# Designing a minibinder for a haloarchaeal HPr protein

The site on this HPr family phosphocarrier protein from Haloferacales poses a problem of mixed chemistry. Nonpolar side chains on its helices lie beside charged residues and exposed backbone, so a binder must cover the greasy surface while accommodating the polar groups around it. All structures and binding effects here are computed rather than measured, and they may be mistaken.

Target sequence: MERVVTVVPEDGLHARPAAKFVETAGEYEARVTVEPVDESRPAVAADSMLAVTGLGIKGGNSVKLVADGDDAEAVLDALEAVLTETVDESQ

Starting binder, 88 residues: SDYEKMDKAYREVMNVIFQVMEEVRKRIKDPAEREAELNADRRRIRVVVSFYREARRDGEYIAEFIRFLHKLKKELKEKKEEVIRNFQ

The binder docks with helices 2 and 3. Each trial mutates the best design so far, called the reference, and every mutation is in the binder.

## 1. Lys71→Tyr

When Lys71→Tyr is introduced into the reference, predicted binding weakens. On helix 3, both residues pack against target Val22 and Met49 and hydrogen-bond to the backbone of target Asp47, but binder Phe68 now loses target Ala19. The rigid ring may disturb neighbouring packing, or the positive charge may be missed.

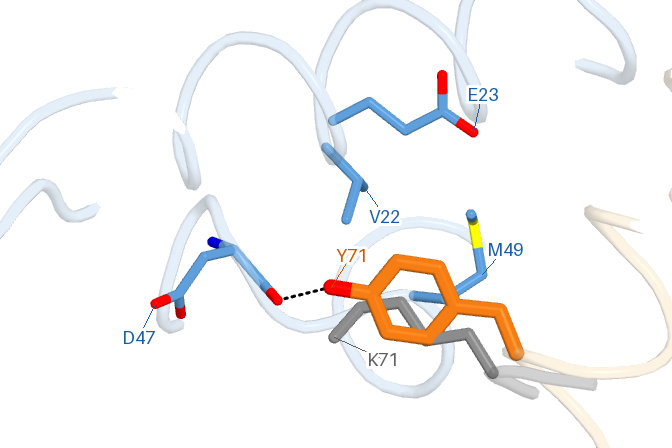
Lys71→Tyr beside target Val22, Glu23, Asp47 and Met49, with the old side chain gray, the new one orange and target residues blue. Here and below, any dashes link polar atoms that lie close in one sampled model; only those that persist from model to model count as bonds in the text.

## 2. Asp2→Leu

Computed against the reference, Asp2→Leu is neutral for binding. Neither residue makes steady target contact from helix 1. Binder Glu54 loses its salt bridge to target Arg16, at no evident cost.

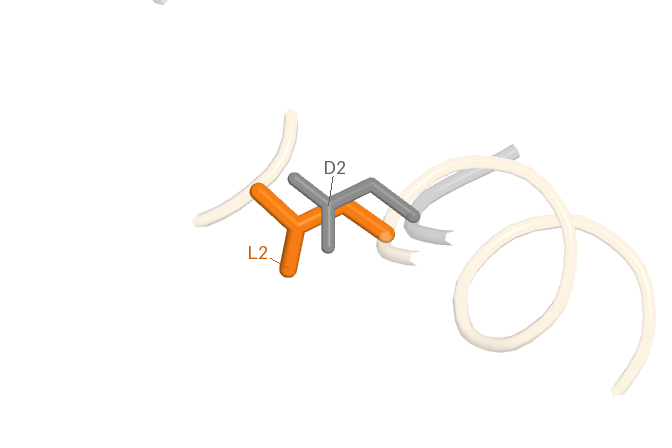
Asp2→Leu, with no target residue close enough to draw.

## 3. Asn39→Glu

Predicted affinity stays level with Asn39→Glu. This helix 2 position has no lasting target contact before or after, although binder Arg43 gains packing against target Leu55.

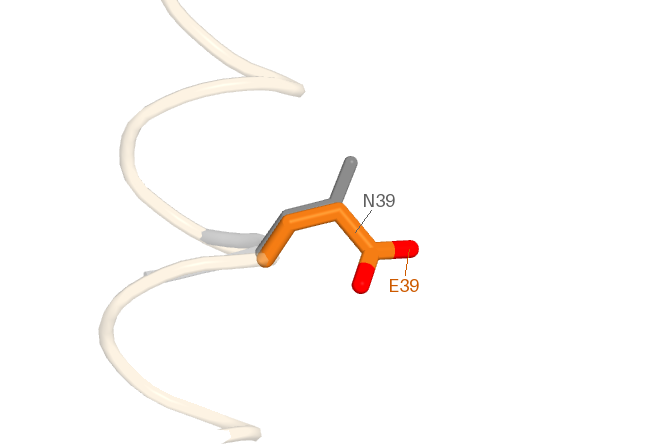
Asn39→Glu, with no target residue within drawing range.

## 4. Lys79→Tyr

With Lys79→Tyr in place, modelled binding is essentially unchanged. The ring rests on target Leu50 as the lysine did, suggesting that this helix 3 position can cover the leucine without needing a charge.

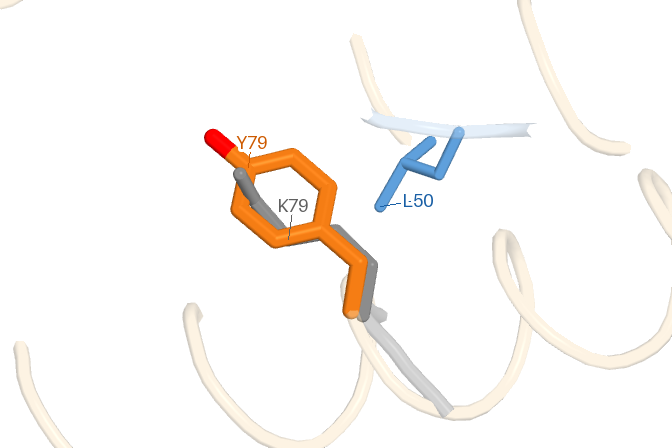
Lys79→Tyr beside target Leu50.

## 5. Ala40→Tyr/Leu76→Phe/Lys79→Phe

The computed effect of Ala40→Tyr/Leu76→Phe/Lys79→Phe is strongly negative, and no reliable pose emerges. In the reference, Ala40 grazes target Gly54, while Leu76 and Lys79 lie against target Leu50. Three new rings may crowd the interface, but no single one can be blamed.

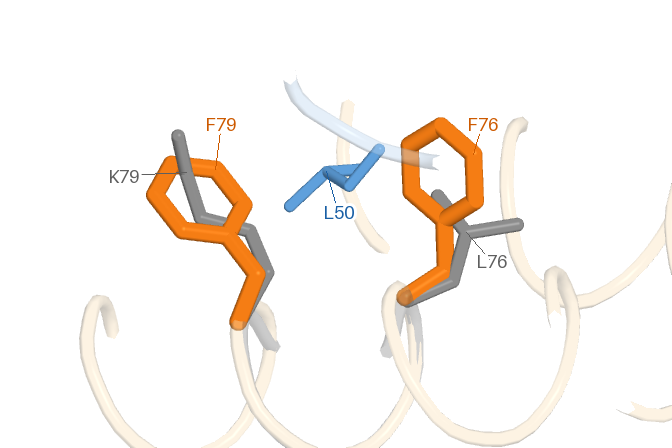
Leu76→Phe and Lys79→Phe near target Leu50, with the variant laid onto the earlier pose.

## 6. Phe51→Glu

Predicted affinity falls sharply with Phe51→Glu, and the binder's placement becomes uncertain. Phe51 on helix 2 covers target Ala15, Arg16 and Ala19. Glutamate could in principle pair with the arginine, but this patch apparently needs a broad nonpolar face, and burying a carboxylate against alanines is costly.

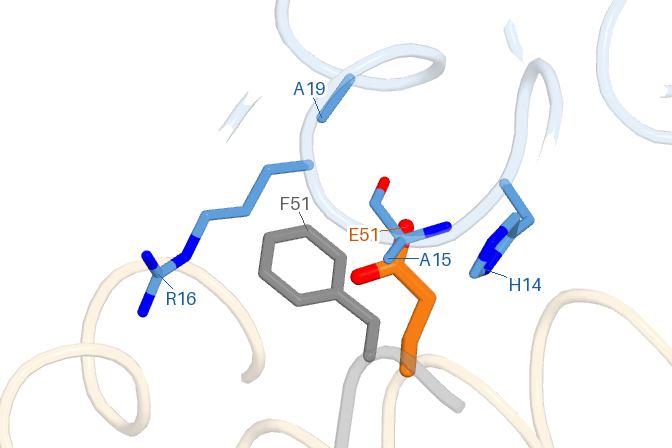
Phe51→Glu beside target His14, Ala15, Arg16 and Ala19.

## 7. Arg43→Phe/Arg44→Tyr/Glu75→Leu

When Arg43→Phe/Arg44→Tyr/Glu75→Leu enters the reference, predicted binding is greatly weakened and no dependable pose remains. All three original residues hydrogen-bond to target backbone: Arg43 at Gly54, Arg44 at Leu50, and Glu75 at Met49 and Leu50. Losing those bonds plausibly outweighs any relief from separating binder Arg43 and the like-charged target Arg41, though the individual costs are unknown.

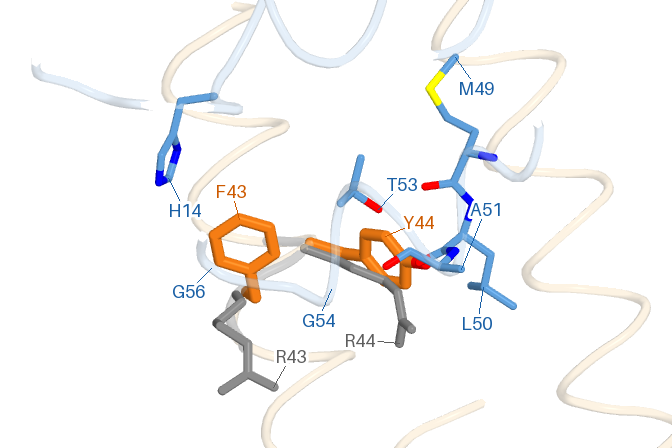
Arg43→Phe and Arg44→Tyr laid onto the earlier pose, near target residues including Leu50, Thr53 and Gly54.

## 8. Val47→Leu

Computed against the reference, Val47→Leu is negative for binding. Valine on helix 2 packs against target His14 and Thr53. Leucine keeps both and adds target Ala15, while binder Ala40 settles onto target Gly54. These gains do not explain the decline, but extra nonpolar bulk may sit poorly beside the polar loop.

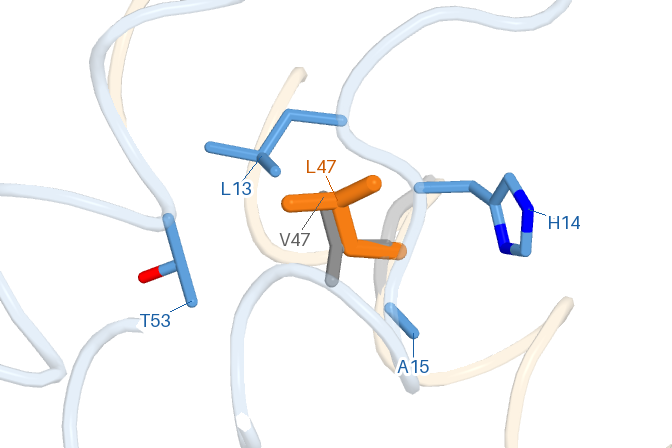
Val47→Leu among target Leu13, His14, Ala15 and Thr53.

## 9. Val47→His

Predicted affinity holds steady with Val47→His. Histidine touches the same three target residues as leucine and also hydrogen-bonds to the backbone of Ala15. Binder Arg43 and Glu54 gain packing on target Leu55 and Arg16, respectively. The new bond may offset the cost of a larger side chain.

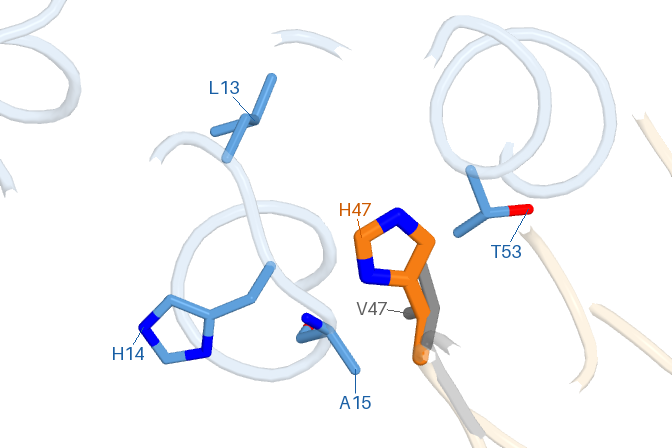
Val47→His among target Leu13, His14, Ala15 and Thr53.

## 10. Ser50→Gln/Leu72→Phe/Lys79→Arg

Introducing Ser50→Gln/Leu72→Phe/Lys79→Arg greatly weakens modelled binding. Ser50 skims target Ala15, and glutamine only brushes that residue and His14. Phe72 retains target Met49 and Leu50, and Arg79 retains the leucine. The losses lie elsewhere: binder Arg67 gives up its salt bridge to target Glu23, and binder Phe68 leaves target Ala19 and Thr53. The bulkier Phe72 might displace its helix 3 neighbours, but it is not tested alone.

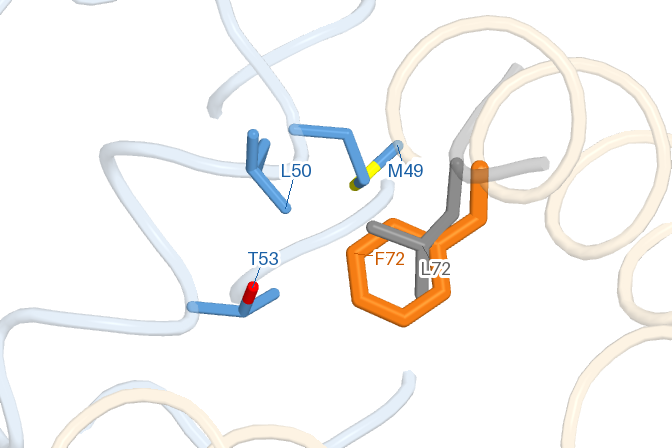
Leu72→Phe beside target Met49, Leu50 and Thr53.

## 11. Ala40→Gln/Arg44→Leu/Leu72→Met

The computed outcome of Ala40→Gln/Arg44→Leu/Leu72→Met is strongly negative, with no trustworthy pose. Arg44 normally lies across target Leu50, Thr53 and Gly54, and leucine cannot reproduce its backbone hydrogen bond. That is one possible cause, alongside added bulk near target Gly54 and altered packing on target Met49 and Leu50.

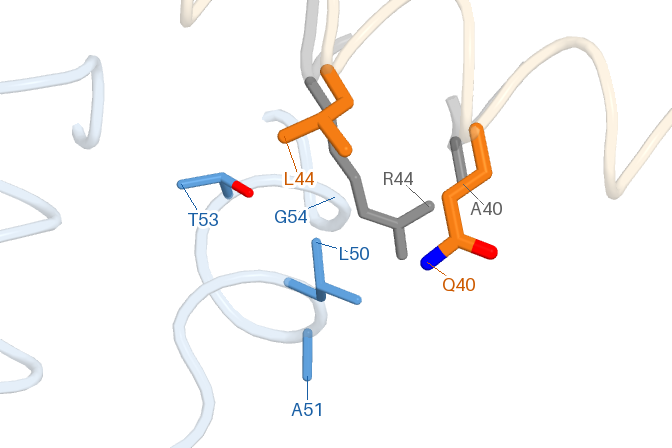
Arg44→Leu and Ala40→Gln near target Leu50, Ala51, Thr53 and Gly54.

## 12. Arg46→Ser/Ser50→Asp/Lys79→His

Predicted affinity rises sharply with Arg46→Ser/Ser50→Asp/Lys79→His, and this design becomes the reference. Binder Asp50 packs against target His14 and hydrogen-bonds to it, where serine only skimmed Ala15. Position 46 still just grazes the histidine, His79 keeps target Leu50, and binder Glu54 loses its salt bridge to target Arg16. A carboxylate is a natural partner for histidine, and removing the nearby arginine may help it, but the credit belongs to the three mutations together.

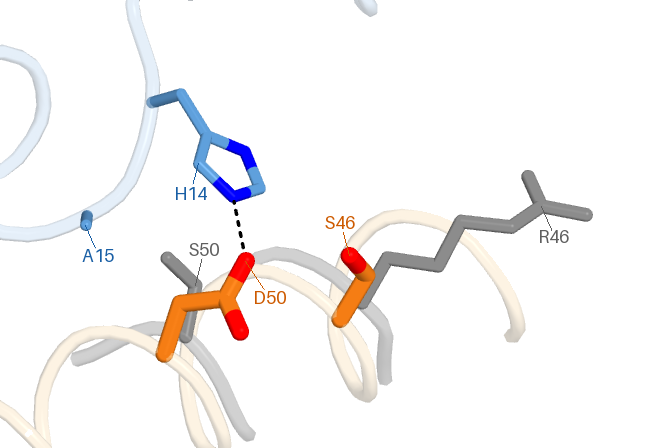
Ser50→Asp and Arg46→Ser beside target His14 and Ala15.

## 13. Asn39→Glu

When Asn39→Glu is introduced into the new reference, predicted binding is essentially unchanged. As before, neither side chain holds a target contact.

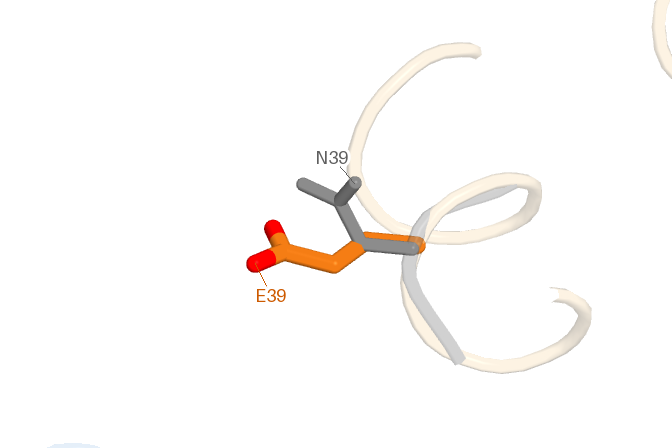
Asn39→Glu, with no target residue near enough to show.

## 14. Lys8→Arg

Computed against the reference, Lys8→Arg makes little difference to binding. The swap preserves charge at a helix 1 position that does not steadily engage the target.

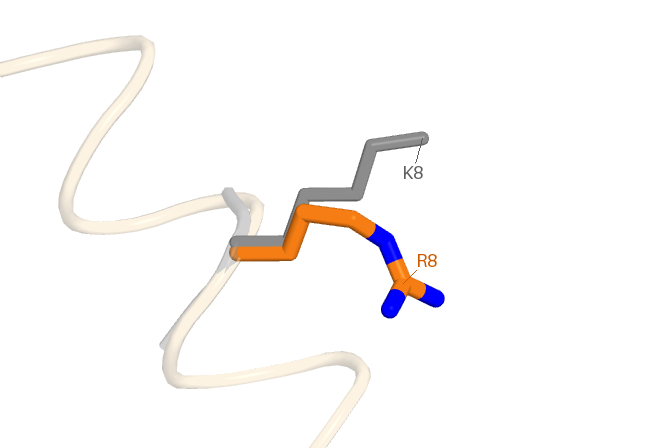
Lys8→Arg, with no target residue in drawing range.

## 15. Glu75→Gly

Predicted affinity drops with Glu75→Gly. Glutamate packs along target Ser48, Met49 and Leu50, hydrogen-bonding to the serine and to the backbone of the other two, as carboxylates often do at the start of a helix. Glycine merely brushes the leucine and may also loosen helix 3. Binder Lys71 trades target Val22 and Asp47 for a salt bridge to target Glu23, which apparently cannot compensate.

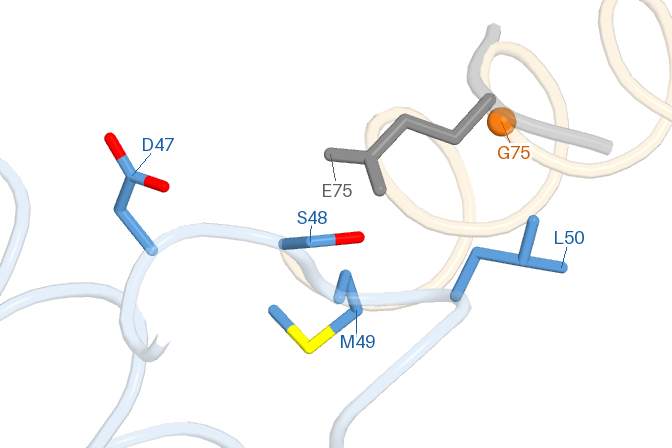
Glu75→Gly beside target Asp47, Ser48, Met49 and Leu50.

## 16. Phe51→Leu/Glu75→Leu/His79→Met

With Phe51→Leu/Glu75→Leu/His79→Met, modelled binding is much weaker and the pose shifts. Leu51 loses steady target contact, Leu75 touches target Met49 and Leu50 without hydrogen bonds, and Met79 stays on target Leu50. Binder Val47 and Asp50 let go of target His14, while binder Arg43 reaches target Gly56. The result fits the earlier single mutations at 51 and 75, although their shares cannot be separated here.

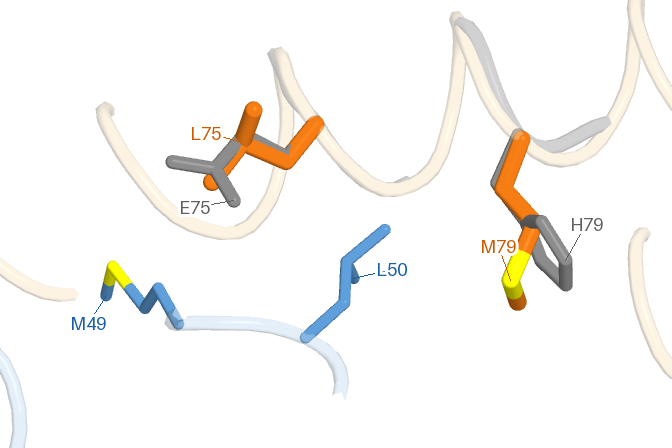
Glu75→Leu and His79→Met near target Met49 and Leu50, with the old binder laid onto the new pose.

## 17. Val47→Ser

The computed effect of Val47→Ser is positive, and the mutation is carried forward. Serine exchanges valine's packing on target His14 and Thr53 for hydrogen bonds to His14 and the backbone of Ala15. Binder Glu54 takes over the salt bridge to target Arg16 from binder Glu64, and binder Ala40 packs on target Gly54. With leucine unfavourable and histidine neutral in the earlier background, this position seems to reward hydrogen bonding with little bulk.

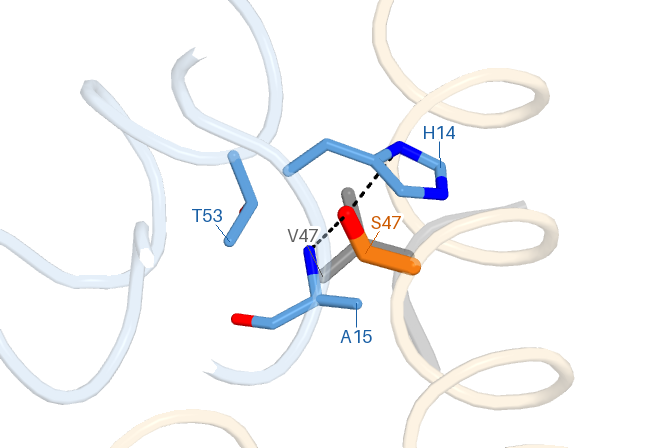
Val47→Ser beside target His14, Ala15 and Thr53.

## What this target wants

The best design carries Arg46→Ser/Val47→Ser/Ser50→Asp/Lys79→His. It is predicted to bind far better than the starting design, with a confidently modelled interface.

Final binder: SDYEKMDKAYREVMNVIFQVMEEVRKRIKDPAEREAELNADRRRISSVVDFYREARRDGEYIAEFIRFLHKLKKELKEHKEEVIRNFQ

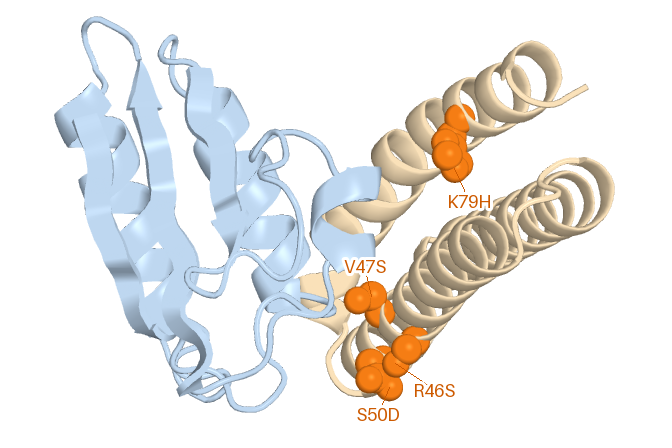
The final complex, with the target pale blue, the binder pale orange and side chains that differ from the start as orange spheres.

The predictions favor a nonpolar centre bordered by well-placed hydrogen bonds. Binder Phe51 covers target Ala15, Arg16 and Ala19, while binder Phe68, Leu72 and Leu76 together cover target Ala19, Met49, Leu50 and Thr53. Facing target His14, short polar residues are favored: serine at binder position 47 and, on evidence from a combined mutation, aspartate at 50.

Single mutations support keeping the binder's Phe51, its flexible Lys71 and the carboxylate of Glu75. Binder Arg43 and Arg44 also bond to target backbone, though they are only changed in combinations. Salt bridges to target Arg16 and Glu23 complete the rim, but the one from binder Glu54 appears dispensable. Binder position 79 accepts more than one kind of side chain against target Leu50, and the mutations at 2, 8 and 39 offer no gain.

The predictions argue against a charge at binder position 51, extra nonpolar bulk at 47, several new rings at once around target Leu50 and Gly54, and trading backbone hydrogen bonds for hydrophobic contact.